Antibody replacements against a PIN domain protein

The target was a PIN domain-containing protein from Pseudomonadota.

Target sequence: MNEGPRLIVLDTNVVLDILHFDEALTRPLRTALETGILHGAVSEATFGEWTRVLTYPVFRLSPAHQAERSATYRAWCDFFTPPAVTGVARCRDRDDQKFLDLAAGLSIPLVSKDRAVLKLRRRRHPQPLIFSPLDACAWLAGGS

Starting antibody Fv, numbered sequentially along each chain: VH: EVKLQESGPSLVKPSQTLSLTCSVTGDSILSHYWSWIRQFPGNRLEYMGFVDLSGKAEYNPSLKSRISITRDTSKNQYYLDLNSVTTEDTAVYYCANDFLDYWGQGTTVTVSS VL: DIELTQSPATLSVTPGNSVSISCRASQSLEDGDGENDLFWYQQKSHESPRLLIKYASYPESGIPSRFSGSGSGTDFTLSINSVETEDLAVYFCQQDLTDIYTFGGGTKLEIK

Here is the predicted structure of the unmutated complex.
Amino acid sequence: MNEGPRLIVLDTNVVLDILHFDEALTRPLRTALETGILHGAVSEATFGEWTRVLTYPVFRLSPAHQAERSATYRAWCDFFTPPAVTGVARCRDRDDQKFLDLAAGLSIPLVSKDRAVLKLRRRRHPQPLIFSPLDACAWLAGGS
Amino acid sequence: EVKLQESGPSLVKPSQTLSLTCSVTGDSILSHYWSWIRQFPGNRLEYMGFVDLSGKAEYNPSLKSRISITRDTSKNQYYLDLNSVTTEDTAVYYCANDFLDYWGQGTTVTVSS
Amino acid sequence: DIELTQSPATLSVTPGNSVSISCRASQSLEDGDGENDLFWYQQKSHESPRLLIKYASYPESGIPSRFSGSGSGTDFTLSINSVETEDLAVYFCQQDLTDIYTFGGGTKLEIK
Repeated sequence: MNEGPRLIVLDTNVVLDILHFDEALTRPLRTALETGILHGAVSEATFGEWTRVLTYPVFRLSPAHQAERSATYRAWCDFFTPPAVTGVARCRDRDDQKFLDLAAGLSIPLVSKDRAVLKLRRRRHPQPLIFSPLDACAWLAGGS
Repeated sequence: EVKLQESGPSLVKPSQTLSLTCSVTGDSILSHYWSWIRQFPGNRLEYMGFVDLSGKAEYNPSLKSRISITRDTSKNQYYLDLNSVTTEDTAVYYCANDFLDYWGQGTTVTVSS
Repeated sequence: DIELTQSPATLSVTPGNSVSISCRASQSLEDGDGENDLFWYQQKSHESPRLLIKYASYPESGIPSRFSGSGSGTDFTLSINSVETEDLAVYFCQQDLTDIYTFGGGTKLEIK
């Protein structure tokens, strides 16, 4: 039984789907974050990626909108110094490893859209637990 | 249980477009990456490409100018289009999940005039 | 692209004997955590491929214990101890280290 909010690591593209694109598929996750029954777990490195991605020209966000998106996600998250951990799944895409390490260190799920990350679900002893966005919505509904 | 089933024509004339459908049941195509593979006479297997969770596809470079993989999430289907076919494209065509542990039954396509 | 070379191309065996099938990769298949991204498939006549072995050495659920895999890096072996008549098939290795997967040329196992 959870005695506080459920905790999950979201890769940056999932955060974009929830917060920037407001994708219908991820709305259950968004609602859970907004109501506080779900919190995002971040480190300086993973939150730093979020703030950096908001500056990308493709999103055409003013500095004010960047700050708004950054503040919104910060309000949904708890910050951690990643615990030291061994046996964490290694991803060929090294830019994604920080999300895996954080989730494994906290013993919480990671939600990702990235193929290299999702393929790690096939490992004999996968750590952390890895969901696609749709699976994460099912996990939230089944476990709440 | 995930099940995949290929459908489409068994005979295509040279220079035409080969179009195949994969129907997926038992899971949503939004949860995974999905593949097309073909098997030539003589057993050689060739991975053709995949479509990702967002509907973006990546292709074997040997086919890049001729191949398109697309999907329709409302029908839970994904598709293969192969343009400008020749007799060299005669093969059994399979759809499969990304892990290649669930395969369709395969559909034989002959390219002949 | 990663080439996978299987040998032999054809293998003929009396039931009860053991066989080995070789797969050699043009480059190492070890990924970032030391797993070998090499998989073995069985394909019986008029069927789709069936996954036998994951990550060079881990049998898929439901696979008979007479099938085993070994090897690392560039050299891999599928072993079938005490071959049965139902093992008549073509066997393929496959790598998923790269985004565009590749397959070995296949080894046809014939039963005497």

All structures and binding effects described here were predicted by computation, and none was measured.

The first mutant changed light-chain aspartate 96 to glutamate, in CDR-L3. Predicted binding was essentially unchanged. Asp96 had a salt bridge to target Arg122 and a backbone hydrogen bond to Lys119, whereas the longer glutamate formed a salt bridge with Lys119. One charge pairing apparently substituted for another, and the starting design remained the template.

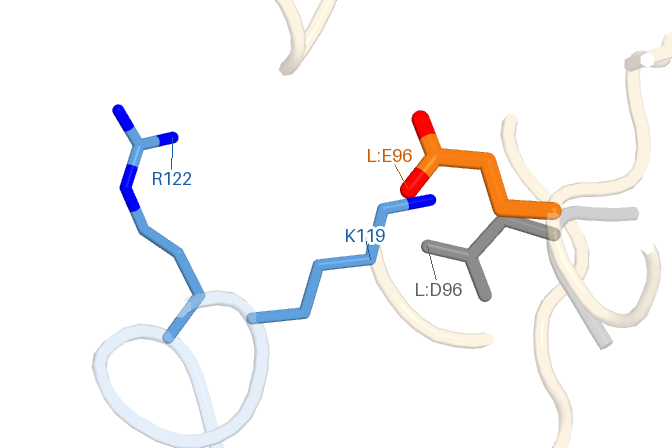
Light-chain aspartate 96 to glutamate near target Lys119 and Arg122, with the old side chain gray, the new one orange and target residues blue. These views use one predicted model apiece and draw its polar contacts as dashes; a bond that most other predictions lack is treated as absent in the text.

Next came heavy-chain serine 31 to aspartate in CDR-H1, with heavy-chain aspartate 98 to threonine in CDR-H3. Computed binding fell sharply, and the antibody could not be placed reliably. Ser31 had only grazed the target around Leu134 and Asp135, while Asp98 had paired with target Arg115. Removing that salt bridge or bringing an acid near target Asp135 could each have been costly.

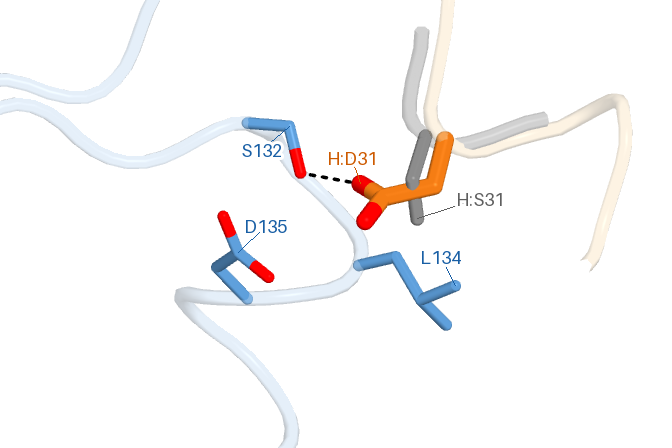
Heavy-chain serine 31 to aspartate, with target Ser132, Leu134 and Asp135.

Two light-chain replacements followed, aspartate 37 to glycine in CDR-L1 and aspartate 96 to tyrosine. The calculation disfavored this mutant. Position 37 lost its faint contact with target Arg123. Tyr96 lay against target Lys119 and kept the backbone hydrogen bond, but could not supply the salt bridge to Arg122. Despite new heavy-chain contacts elsewhere, removing acids from this basic surface probably hurt.

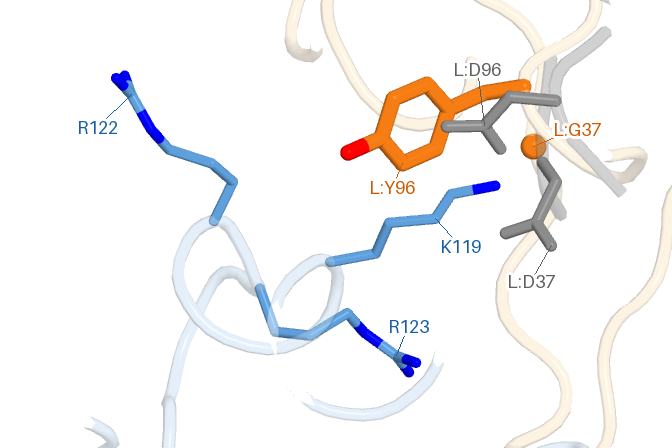
Light-chain aspartate 96 to tyrosine and aspartate 37 to glycine, with target Lys119, Arg122 and Arg123.

Heavy-chain leucine 53 to valine, in CDR-H2, was paired with light-chain tyrosine 55 to tryptophan, in CDR-L2. Predicted binding was much weaker. Leu53 had rested against target Lys113 and Leu118, and Tyr55 against Arg122 and Arg123. A shorter side chain and a larger ring might each have spoiled the fit, but the modelled complex was too uncertain to tell.

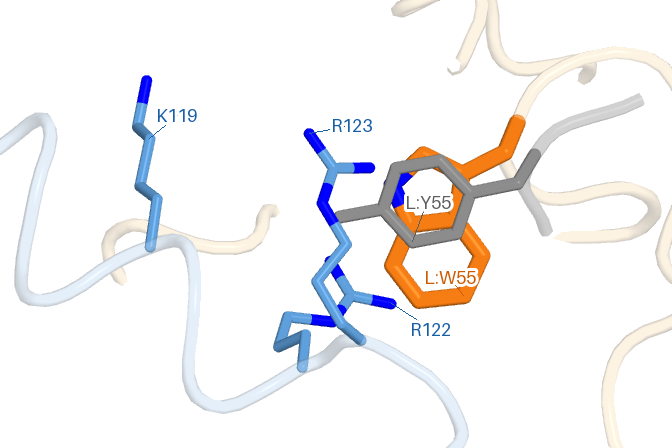
Light-chain tyrosine 55 to tryptophan, with target Lys119, Arg122 and Arg123.

Another mutant combined heavy-chain tyrosine 33 to tryptophan, in CDR-H1, with heavy-chain phenylalanine 50 to arginine, in CDR-H2. It was expected to be a far weaker binder and gave no dependable binding geometry. Both original rings had lain against target Arg115. Extra bulk could have crowded that arginine, and a new positive charge could have repelled it.

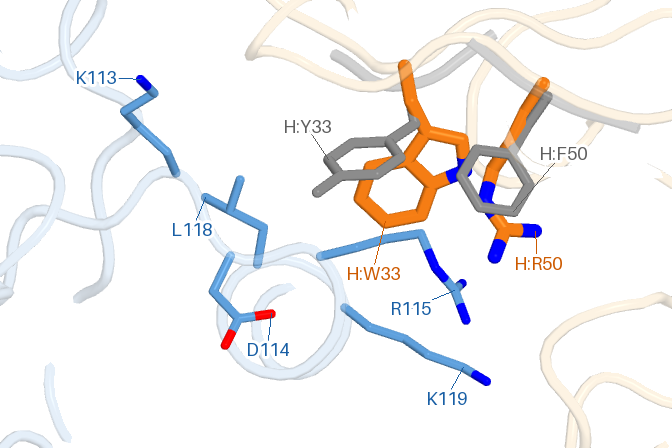
Heavy-chain tyrosine 33 to tryptophan and phenylalanine 50 to arginine, with target Lys113, Arg115 and Leu118.

Heavy-chain tyrosine 33 to phenylalanine was then tried alone. Computed binding went up, and this mutant became the template. Tyr33 had hydrogen-bonded to the target backbone at Lys113 and Arg115. Phenylalanine, lacking the hydroxyl, gave up those bonds but kept its ring against Arg115. The contacts alone did not explain the gain, though a buried hydroxyl can cost more in lost hydration than its bonds repay.

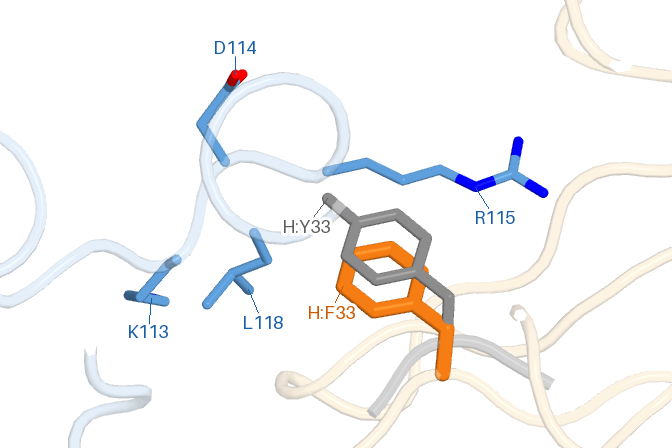
Heavy-chain tyrosine 33 to phenylalanine, with target Lys113, Asp114, Arg115 and Leu118.

On this template, heavy-chain leucine 53 to asparagine was combined with light-chain tyrosine 58 to phenylalanine, in CDR-L2. The calculation strongly disfavored the pair and settled on no reliable arrangement. Leu53 had leaned on target Lys113, and Tyr58 on Arg124. A polar amide may have suited the hydrocarbon stem of the lysine poorly, although the missing tyrosine hydroxyl could also have mattered.

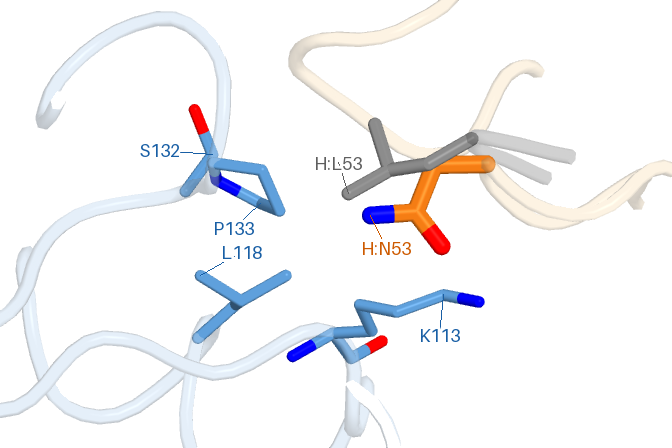
Heavy-chain leucine 53 to asparagine, with target Lys113, Leu118, Ser132 and Pro133.

The same positions were changed again, heavy-chain leucine 53 to glutamate and light-chain tyrosine 58 to tryptophan. Computed binding dropped steeply. Glu53 touched target Lys113 without forming a salt bridge, and Trp58 spread across Arg123 and Arg124. Meanwhile heavy-chain Ser54 lost its hydrogen bond to Lys113, and light-chain Asp96 and Tyr101 lost polar side-chain contacts with Lys119. These wider losses may have outweighed the extra packing.

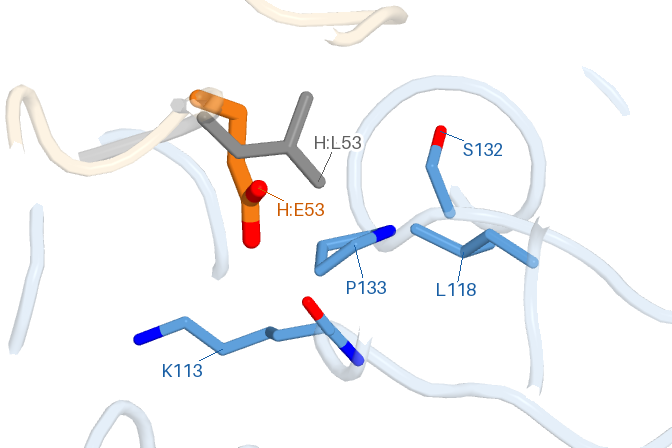
Heavy-chain leucine 53 to glutamate, with target Lys113, Leu118, Ser132 and Pro133.

Heavy-chain phenylalanine 99 to glutamine, in CDR-H3, came with light-chain lysine 54 to glutamine, in the framework. Predicted binding was weaker. Phe99 had covered target Lys119 and Arg122, with a backbone hydrogen bond to the latter. Gln99 kept only the Arg122 contacts, and light-chain Asp96 lost its salt bridge to Lys119. Position 54 merely brushed Arg122 before and after, so a looser hold on Lys119 seemed the likelier cause.

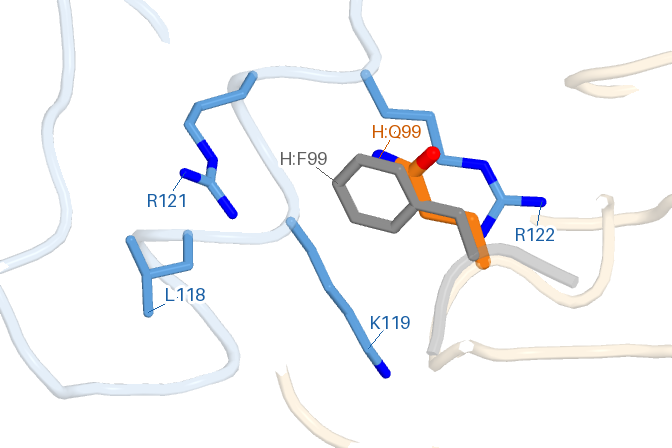
Heavy-chain phenylalanine 99 to glutamine, with target Lys119, Arg121 and Arg122.

The next mutant carried heavy-chain leucine 30 to isoleucine, in CDR-H1, and heavy-chain phenylalanine 99 to methionine. Computed binding went down. Position 30 stayed marginal, near target Leu25. Met99 still met target Arg122, but lost the backbone hydrogen bond and the contact with Lys119. Like glutamine, this flexible neutral side chain seemed to offer nothing in exchange for the ring.

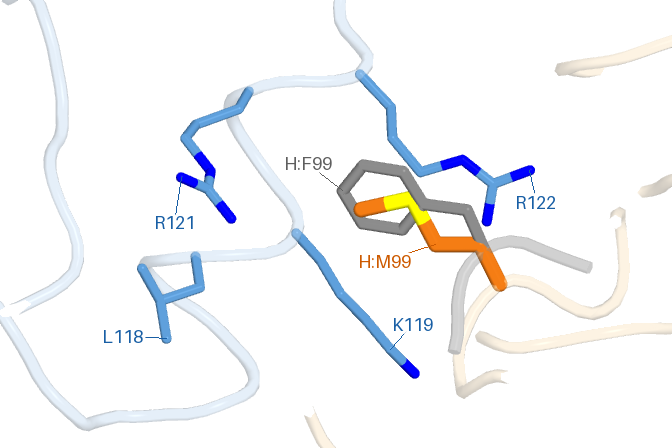
Heavy-chain phenylalanine 99 to methionine, with target Leu118, Lys119 and Arg122.

Light-chain glutamate 35 to phenylalanine, in CDR-L1, was joined by light-chain tyrosine 101 to alanine, in CDR-L3. Predicted binding held about level, and the template was kept. Phe35 lay against target Arg123 as glutamate had. Alanine lost the packing and hydrogen bonds of Tyr101 with target Arg115 and Lys119. Either these mattered less than they appeared to, or Phe35 and a new contact between heavy-chain Phe99 and target Arg121 compensated.

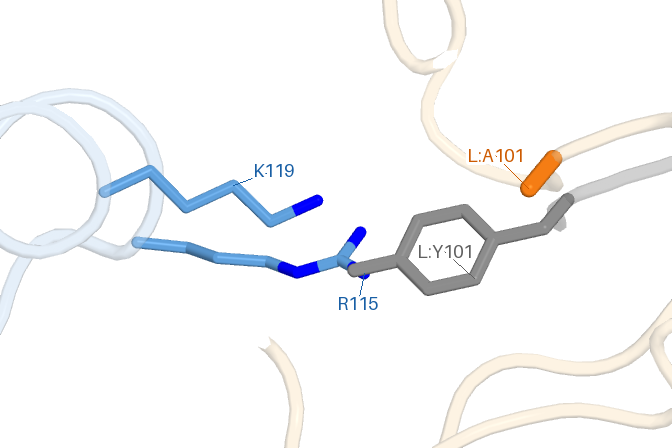
Light-chain tyrosine 101 to alanine, with target Arg115 and Lys119.

Light-chain tyrosine 55 to tryptophan then returned on its own. This mutant was expected to be a weaker binder. Tryptophan extended the packing from target Arg122 and Arg123 to Arg124, but lost the hydrogen bond that tyrosine made to Arg123 in this template. Light-chain Glu35 also lost contact with Arg123. A broader ring was apparently no substitute for a well-placed tyrosine.

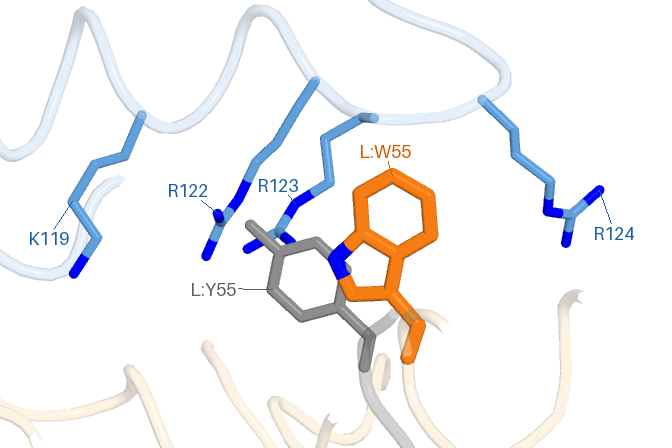
Light-chain tyrosine 55 to tryptophan, with target Arg122, Arg123 and Arg124.

Heavy-chain phenylalanine 99 to aspartate was combined with light-chain aspartate 96 to glutamate. Predicted binding was stronger, and both replacements entered the template. Heavy-chain Asp99 formed salt bridges with target Lys119 and Arg122 while keeping its packing and backbone hydrogen bond at Arg122. Glu96 paired with both basic residues, as Asp96 had in the preceding template, and heavy-chain Asp98 now reached Lys119 too. Since Glu96 alone had made little difference earlier, the added charge at position 99 probably helped most, though it was never tested separately.

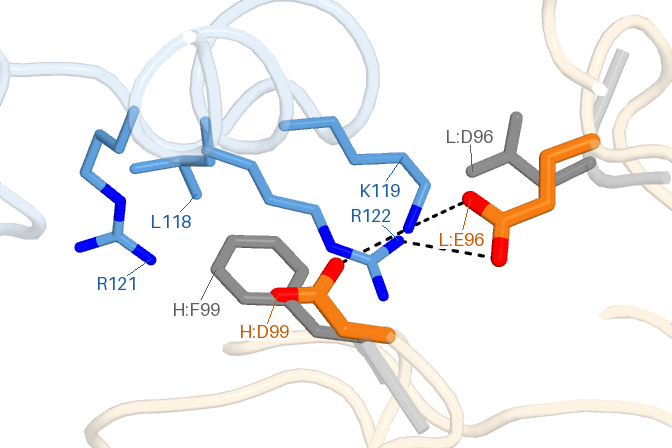
Heavy-chain phenylalanine 99 to aspartate and light-chain aspartate 96 to glutamate, with target Lys119 and Arg122.

Light-chain glutamate 35 to glutamine and light-chain tyrosine 55 to arginine came next. Together they were disfavored by the calculation. Gln35 preserved the packing on target Arg123, but Arg55 put a positive charge beside that arginine, losing the hydrogen bond to it and the packing on Arg122. Heavy-chain Asp99 also lost its backbone bond to Arg122. Repulsion, with one less acid nearby to offset it, was a plausible explanation.

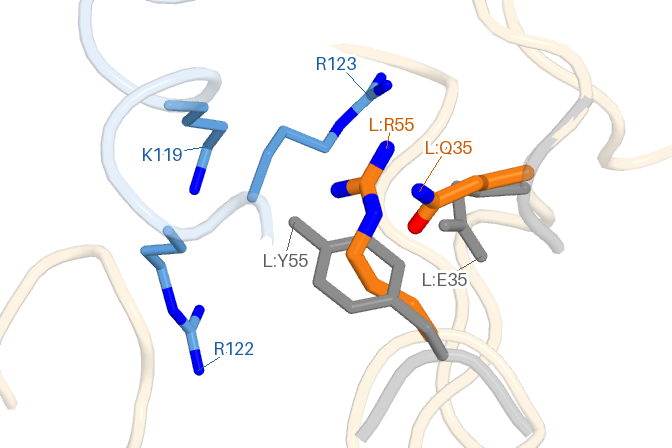
Light-chain tyrosine 55 to arginine and glutamate 35 to glutamine, with target Arg122 and Arg123.

Heavy-chain serine 54 to aspartate, in CDR-H2, accompanied light-chain glycine 32 to leucine, in CDR-L1. Computed binding rose, making this mutant the template. Asp54 turned a hydrogen bond with target Lys113 into a salt bridge, though it sat close to the like-charged target Asp17. Leu32 traded a backbone hydrogen bond to target Arg90 for packing against it. Either could have helped, even as heavy-chain Leu53 slipped off Leu118 and light-chain Tyr55 lost its hydrogen bond to Arg123.

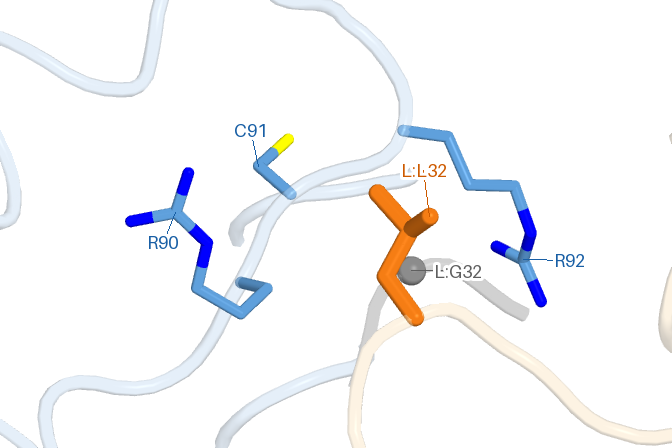
Light-chain glycine 32 to leucine, with target Arg90, Cys91 and Arg92.

Light-chain aspartate 37 to leucine was tested singly. The calculation showed no clear preference, so the template stood. Both side chains only skimmed target Arg123, which suggested that this position was too peripheral for its charge to count for much.

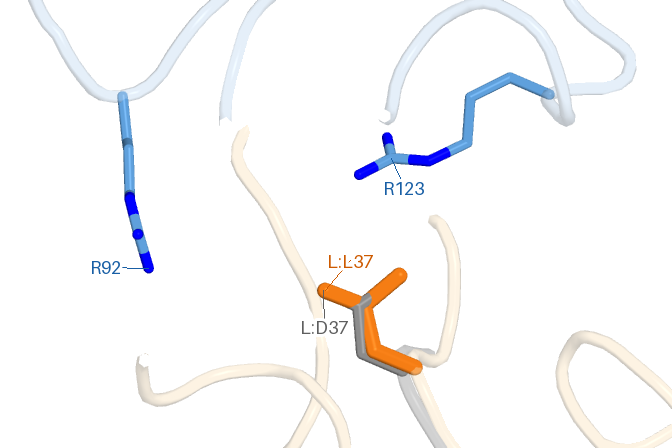
Light-chain aspartate 37 to leucine, with target Arg92 and Arg123.

Heavy-chain leucine 30 to glutamate was paired with light-chain aspartate 33 to tryptophan, in CDR-L1. Predicted binding weakened. Asp33 had touched target Ala89 and Arg90, hydrogen-bonded to the Arg90 backbone and formed a salt bridge with Arg123. Tryptophan offered only packing against those arginines. Glu30 kept its contact with target Leu25 but put a charge against a hydrophobic residue, so both replacements may have contributed.

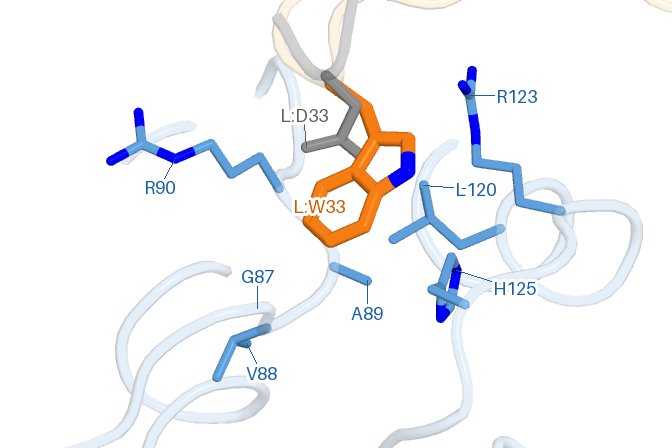
Light-chain aspartate 33 to tryptophan, with target Ala89, Arg90 and Arg123.

The best design overall carried heavy-chain Phe33, Asp54 and Asp99 with light-chain Leu32 and Glu96. It had a confidently modelled interface and was expected to be a much stronger binder than the starting antibody.

Its sequence: VH: EVKLQESGPSLVKPSQTLSLTCSVTGDSILSHFWSWIRQFPGNRLEYMGFVDLDGKAEYNPSLKSRISITRDTSKNQYYLDLNSVTTEDTAVYYCANDDLDYWGQGTTVTVSS VL: DIELTQSPATLSVTPGNSVSISCRASQSLEDLDGENDLFWYQQKSHESPRLLIKYASYPESGIPSRFSGSGSGTDFTLSINSVETEDLAVYFCQQELTDIYTFGGGTKLEIK

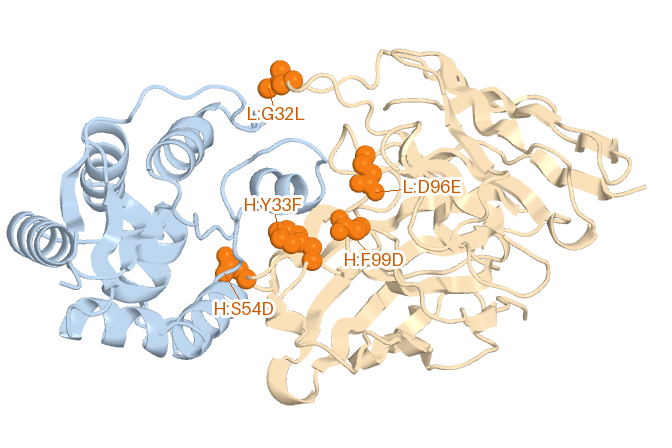
The whole final complex, with the target pale blue, the antibody pale orange and side chains that differ from the start as orange spheres.

What the predictions favored against this basic surface was well-placed acids, supported by side chains lying along the arginines and lysines. Target Lys119 and Arg122 were met by heavy-chain Asp99 and light-chain Glu96, where aspartate also served. Target Arg115 paired with heavy-chain Asp98 and light-chain Asp99, and lay against heavy-chain Phe33 and Phe50, with phenylalanine preferred to tyrosine at 33. Target Arg123 took light-chain Asp31, Asp33 and Tyr55. Toward the edges, target Lys113 was served by heavy-chain Leu53 and Asp54, Arg90 by light-chain Leu32, and Arg124 by light-chain Glu35 and Tyr58.

The predictions argued against positive charges beside the target's arginines, tryptophan at light-chain 55, flexible neutral residues at heavy-chain 99, and removing the acids at heavy-chain 98 or light-chain 33 and 96. Every mutant that replaced heavy-chain Leu53 was also strongly disfavored. Apart from the tryptophan, these cautions came from paired replacements, so they pointed to risks without fixing the blame on any one residue.